The starting design is a 92-residue minibinder that lays its strands against a PqqD family protein from Microbacterium sp.

Target sequence: MKPSPGVAWVMHDDAAYLARLPQGPVIVLEGAAGLIWEELVATDDVTGLTERVRARLHDAPVDLSEQIDAFTAELLAAGWLARTDSSAS

Starting design: MPPFTREEFRRNPRAGLRWLREAIARGAVEKSIDAPDKGVIVYRDPRTDLYYLLIYRREDGERMIRAFAVIEMDEDGNVSVLIYDVPPVPLN

Computed backbone of the complex, before any changes:
Amino acid sequence: MKPSPGVAWVMHDDAAYLARLPQGPVIVLEGAAGLIWEELVATDDVTGLTERVRARLHDAPVDLSEQIDAFTAELLAAGWLARTDSSAS
Amino acid sequence: MPPFTREEFRRNPRAGLRWLREAIARGAVEKSIDAPDKGVIVYRDPRTDLYYLLIYRREDGERMIRAFAVIEMDEDGNVSVLIYDVPPVPLN
Repeated sequence: MKPSPGVAWVMHDDAAYLARLPQGPVIVLEGAAGLIWEELVATDDVTGLTERVRARLHDAPVDLSEQIDAFTAELLAAGWLARTDSSAS
Repeated sequence: MPPFTREEFRRNPRAGLRWLREAIARGAVEKSIDAPDKGVIVYRDPRTDLYYLLIYRREDGERMIRAFAVIEMDEDGNVSVLIYDVPPVPLN
């Protein structure tokens, strides 16, 4: 996955700060949300994504995989995140 | 006041931060998170394709800068980011 066009992001103190450019909101993804974002945009390979996130959490829930899927869907729907091969077909 | 170039930021981040603080004082556009102890300011220089993101924390009632980023966006919406951690300095 990749950030949508015009989305800038940085990590600081374990939070992801996302800004929609040239205009639009800024949001902060704290805790698990920030880690999920960072792992999602680091690679197109979703294999082992849940375990990479789990390794970075202190007390990961048993349903982490489902939470990642739901959060990813929210980011896609809100336009923060885009699929790497999501070009028009 | 001339724009501070991306190359100048790379060479001298402290001078770049001083320039950025002055630019924000004159016309910063603040976009913030709803948190009592931290926030972020996004500033756009209208003369360039550069955006700036400042991360601050509230420390003893004062906004203290902890990091800033220089952000460039091309015509296709591709974004590149240079981030600098800084020792805490007052926003004002």

All structures and binding effects here are inferred by computation, not observed in experiments.

The interface is largely nonpolar. Binder V40 and I55 meet target Y17, binder Y51 and M73 cover the target loop at L21 and P22, and binder I71, V79 and I83 lie along target A8 and V10. Binder G77 makes a backbone hydrogen bond with target G6, while binder K38 and R57 form salt bridges with target E30 and D13, respectively. Each round mutates the working design, the best binder so far, and is judged against it.

With V to T at position 79, the binder is predicted to be equivalent. The valine, in strand 5, rests against target G6 and A8. Threonine has a similar shape and keeps the A8 contact, while trading G6 for a hydrogen bond to the backbone of target V7. The exchange appears even, and valine stays.

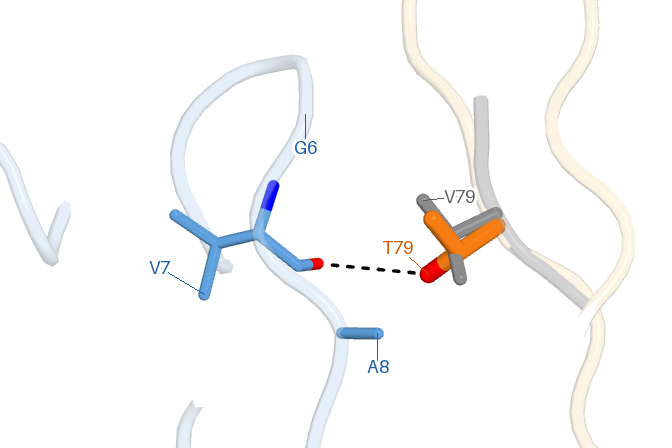
V to T at position 79 near target G6, V7 and A8, with the old side chain gray, the new one orange and target residues blue. Here and below, any dashes link polar atoms that lie close in one sampled model; the discussion ignores those that don't recur across predictions.

The next round pairs L to E at position 53 with I to T at position 71, and the predicted consequence is a large loss. L53, in strand 3, grazes target V10 and A19, whereas glutamate finds no lasting partner. In strand 4, threonine only brushes target A8, where isoleucine packed. Both mutations bring polarity to a nonpolar surface, so either could be responsible.

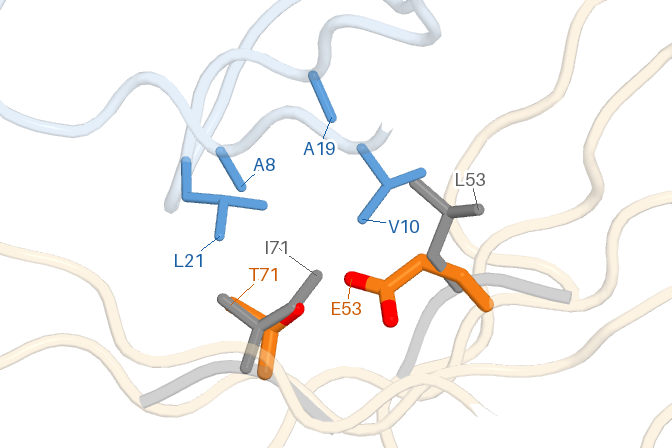
L to E at position 53 and I to T at position 71, with target A8, V10, A19 and L21.

The variant with V to W at position 40 shows reduced binding in the prediction. This strand 2 valine sits on target Y17 and V26, and tryptophan extends the contact to target L18 and A19. More contact need not mean a better fit: the large ring may crowd a site that suits valine.

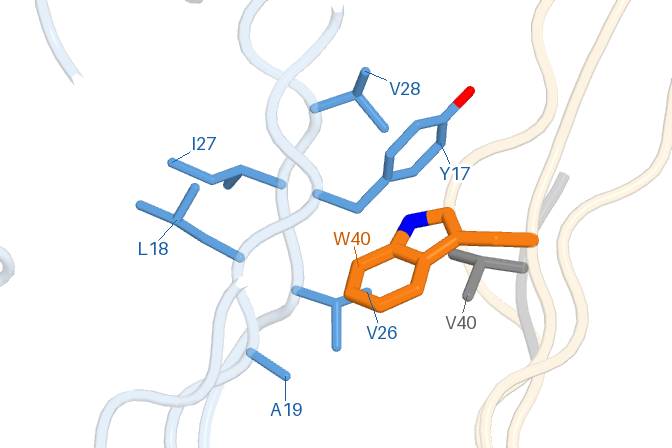
V to W at position 40, with target Y17, L18, A19 and V26.

Carrying V to M at position 42, the binder is expected to match the working design. Valine, in strand 2, only skims target A19, L21 and V26. The longer methionine settles against V26, but binder K31 loses its hydrogen bond to target G24, and binder M73 leaves target G6 and P22. These shifts may cancel, and the mutation is not kept.

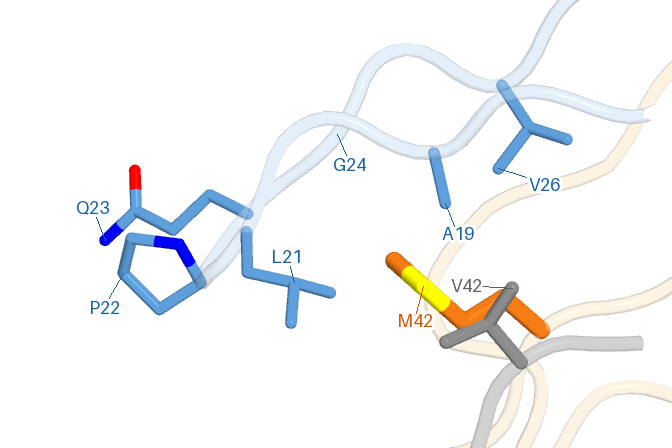
V to M at position 42, with target A19, L21, P22, G24 and V26.

With V to E at position 42, predicted binding is again about the same. Glutamate makes only glancing contact with target L21 and P22. A site that accepts both methionine and a charge is probably partly open to solvent. Valine remains.

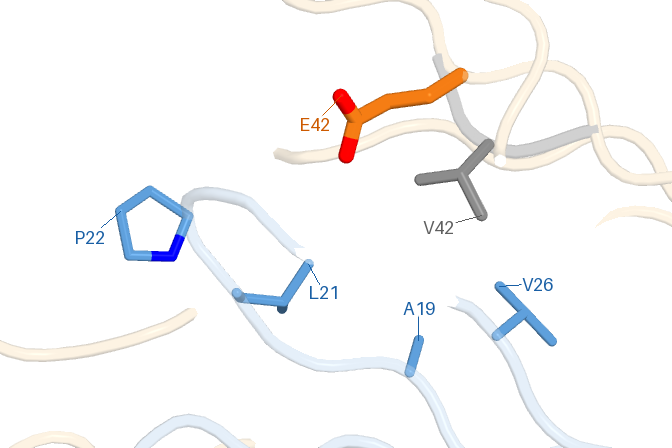
V to E at position 42, with target A19, L21, P22 and V26.

For D to E at position 85, the computed result is no real difference. Aspartate, in strand 5, just reaches target H12, and glutamate's extra methylene lets it lie against that residue with the same charge. The closer contact brings no evident benefit, so aspartate stays.

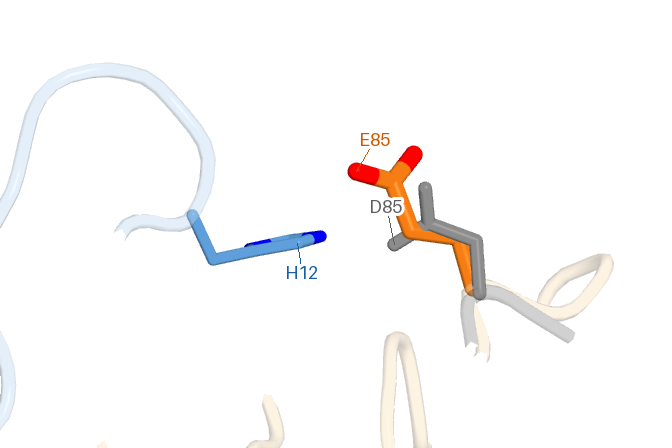
D to E at position 85, with target H12.

The variant with K to L at position 31 shows essentially unchanged predicted binding. This loop lysine touches target V26 and hydrogen bonds to the backbone of target G24. Leucine gives up that bond but contacts target Q23, G24 and V26, while binder S32 and D34 gain backbone hydrogen bonds with V26. Contacts lost by binder M73 and V79 may offset this, and the mutation is set aside.

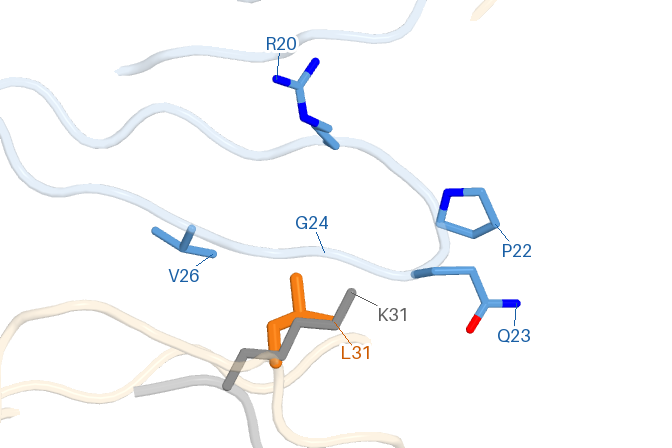
K to L at position 31, with target Q23, G24 and V26.

Carrying K to F at position 38 and R to H at position 44, the binder is predicted to be stronger than the working design. Both sit in strand 2. Phenylalanine exchanges the salt bridge to target E30 for packing against target Y17 and V28, while position 44 has no stable target contact before or after. Covering nonpolar surface plausibly repays more than an exposed charge pair, though neither mutation is tested alone. Both enter the working design.

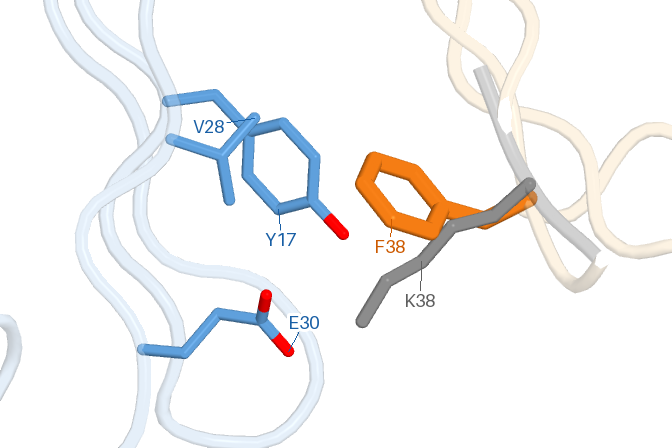
K to F at position 38, with target Y17, V28 and E30.

With L to Q at position 53, the binder is predicted to be far inferior. Glutamine replaces leucine's light touch on target V10 and A19 with a hydrogen bond to the backbone of target Y17. That bond probably cannot repay the cost of stripping water from an amide in nonpolar surroundings. This single mutation shows that a residue can matter greatly while making little direct contact.

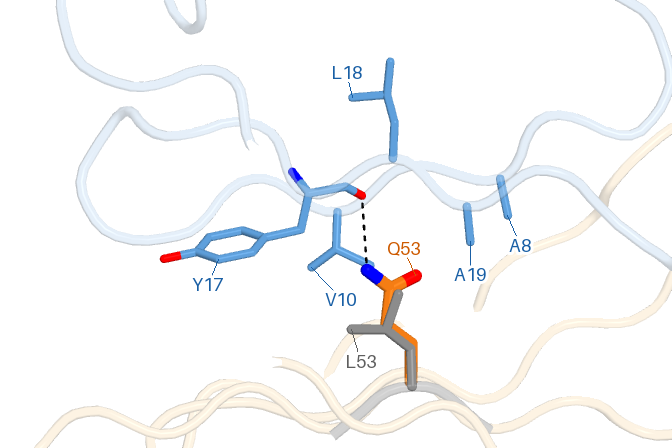
L to Q at position 53, with target V10, Y17 and A19.

Combining L to I at position 53 with R to V at position 57, both in strand 3, gives a computed loss. Isoleucine presses more closely on target V10. R57 no longer holds a stable target contact in the working design, and valine makes none. The contacts do not explain the loss, which could come from either mutation.

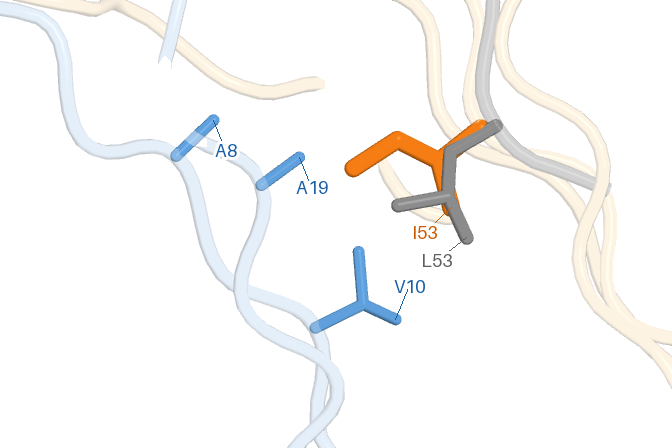
L to I at position 53, with target A8, V10 and A19.

The variant with I to L at position 33 and I to A at position 55 shows reduced predicted binding. In strand 1, leucine keeps target V26 but loses I27. In strand 3, alanine keeps target Y17 but falls short of H12. Binder F38 also parts from target Y17. Thinner packing is a likely cause, though the two mutations cannot be separated.

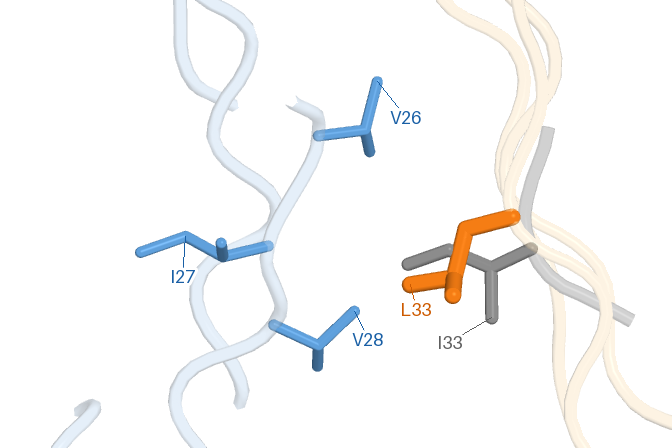
I to L at position 33, with target V26, I27 and V28.

Carrying I to F at position 83, the binder is expected to be stronger than the working design. This strand 5 residue lies against target V10 both before and after, so no new partner explains the gain. The broader aromatic ring may simply cover that nonpolar patch more fully. F83 is carried forward with F38 and H44.

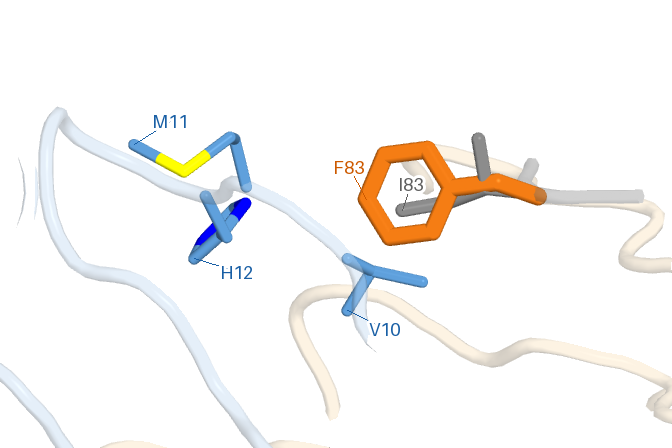
I to F at position 83, with target V10, M11 and H12.

With S to E at position 32, the modelled binder is equivalent. Neither side chain at this strand 1 site holds on to the target, so the new charge probably stays in water. Neighbouring binder I33 loses target I27 at no apparent cost. Serine is retained.

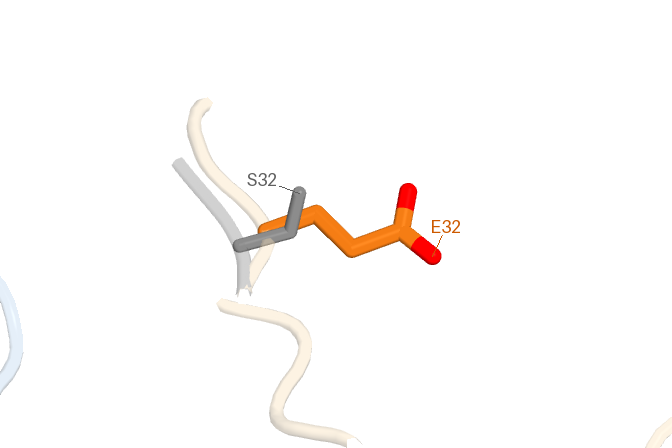
S to E at position 32, with no target residue close enough to draw.

For F to R at position 4, the predicted effect on complex formation is a loss. This loop position has no lasting target contact with either residue, so the interface offers no explanation. Replacing an aromatic ring with a charge might disturb the binder's own packing.

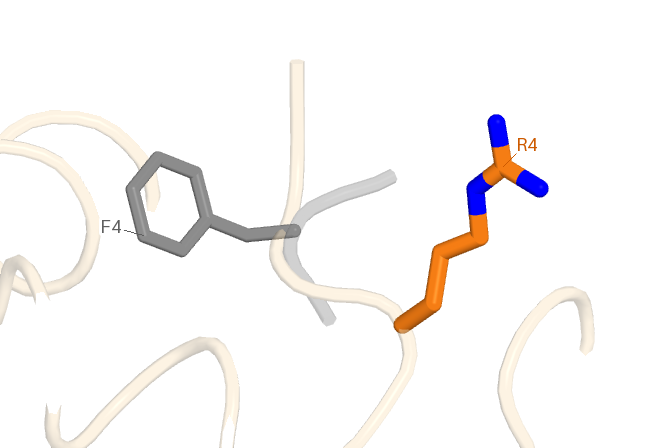
F to R at position 4, with the old binder laid onto the new pose and no target residue near enough to draw.

The variant with L to E at position 53 and G to A at position 77 shows sharply reduced predicted binding. Alanine, in strand 5, preserves the backbone hydrogen bond with target G6 and adds contact with target P5, though binder M73 loses G6. Glutamate only brushes target V10, Y17 and V26. The earlier polar replacements of L53 make it the likelier cause, but a cost from losing glycine cannot be excluded.

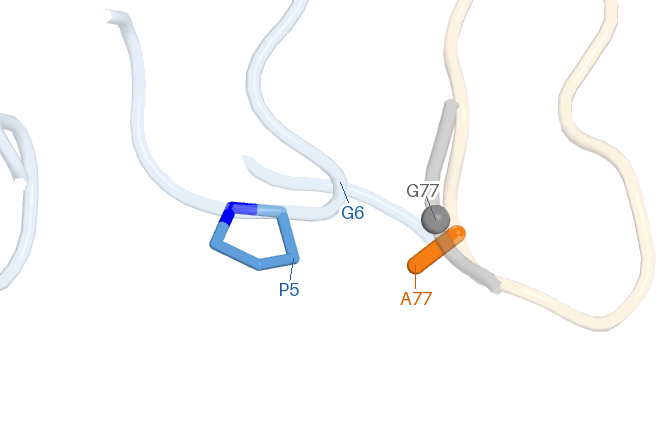
G to A at position 77, with target P5 and G6.

Carrying K to A at position 31, the binder is predicted to be stronger than the working design. The loop lysine by now hydrogen bonds to the backbone of target R20 and G24. Alanine makes no stable target contact, but binder S32 comes to rest on target V26. Since leucine here was neutral in an earlier design, small size may matter more than removing the charge, perhaps by letting the neighbouring strand settle. A31 joins the working design.

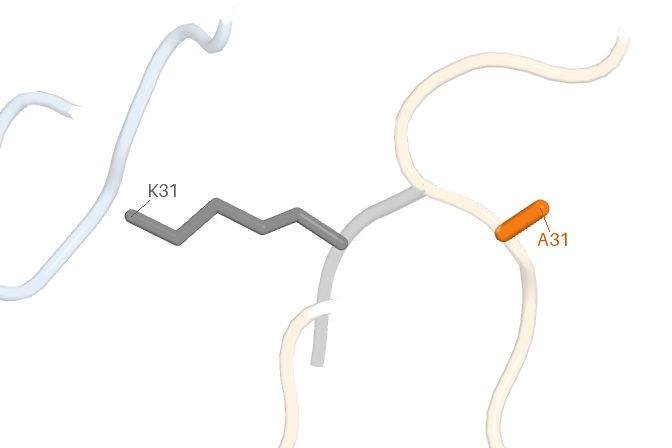
K to A at position 31, with the old binder laid onto the new pose and no target residue near enough to draw.

With Y to Q at position 51 and A to R at position 67, the binder is predicted to be far inferior. Glutamine, in strand 3, still meets target L21 and P22, but without a flat aromatic face. In strand 4, arginine trades alanine's contact with target H12 for target V10 and a hydrogen bond to the backbone of target M11. Binder D85 also loses a hydrogen bond to H12. The missing ring, the bulky new charge or both could be responsible.

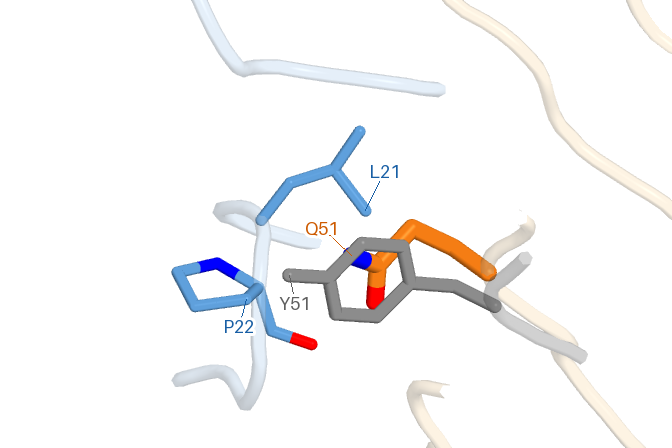
Y to Q at position 51, with target L21 and P22.

For R to F at position 63, the computed consequence is a loss. Neither residue at this strand 4 site engages the target steadily. Elsewhere, binder I33 regains target I27, but binder S32, F38 and D85 lose their contacts with target V26, Y17 and H12, respectively. This suggests an indirect change in how the binder sits, and arginine stays.

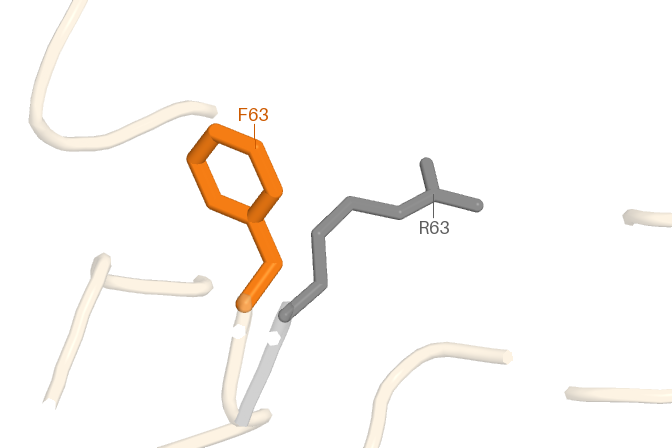
R to F at position 63, with no target residue close enough to draw.

The best design overall carries K to A at position 31, K to F at position 38, R to H at position 44 and I to F at position 83. It is predicted to bind far better than the starting design, and its interface is modelled with confidence.

Final design: MPPFTREEFRRNPRAGLRWLREAIARGAVEASIDAPDFGVIVYHDPRTDLYYLLIYRREDGERMIRAFAVIEMDEDGNVSVLFYDVPPVPLN

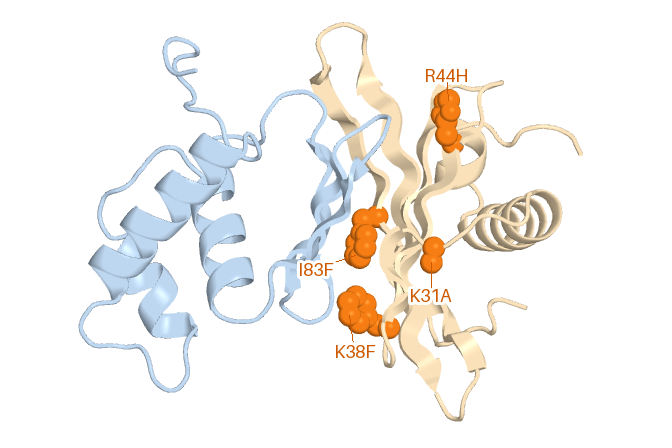
The whole final complex, with the target pale blue, the binder pale orange and side chains that differ from the start as orange spheres.

Against this target, the predictions favor a well-fitted nonpolar face. They support phenylalanine at binder position 83, over target V10 and H12, and probably at position 38, over target Y17 and V28, although that one arrives together with H44. Medium aliphatic side chains at binder positions 33, 40 and 55 cover target V26, Y17 and H12, with the small binder A67 also against H12. Binder Y51 and M73 cover the target loop around L21, and binder I71 and V79 meet target A8. Hydrogen bonds from binder G77 to target G6 and from binder D85 to target H12 complete the interface. Leucine is preferred at binder position 53 and alanine at 31, while positions 32, 42, 79 and 85 tolerate the mutations tried.

Above all, the predictions argue against a polar or charged residue at binder position 53. They also disfavor tryptophan at 40, the paired mutations at 33 and 55 or at 51 and 67, and the assumption that residues without target contacts, such as binder F4 and R63, are free to change.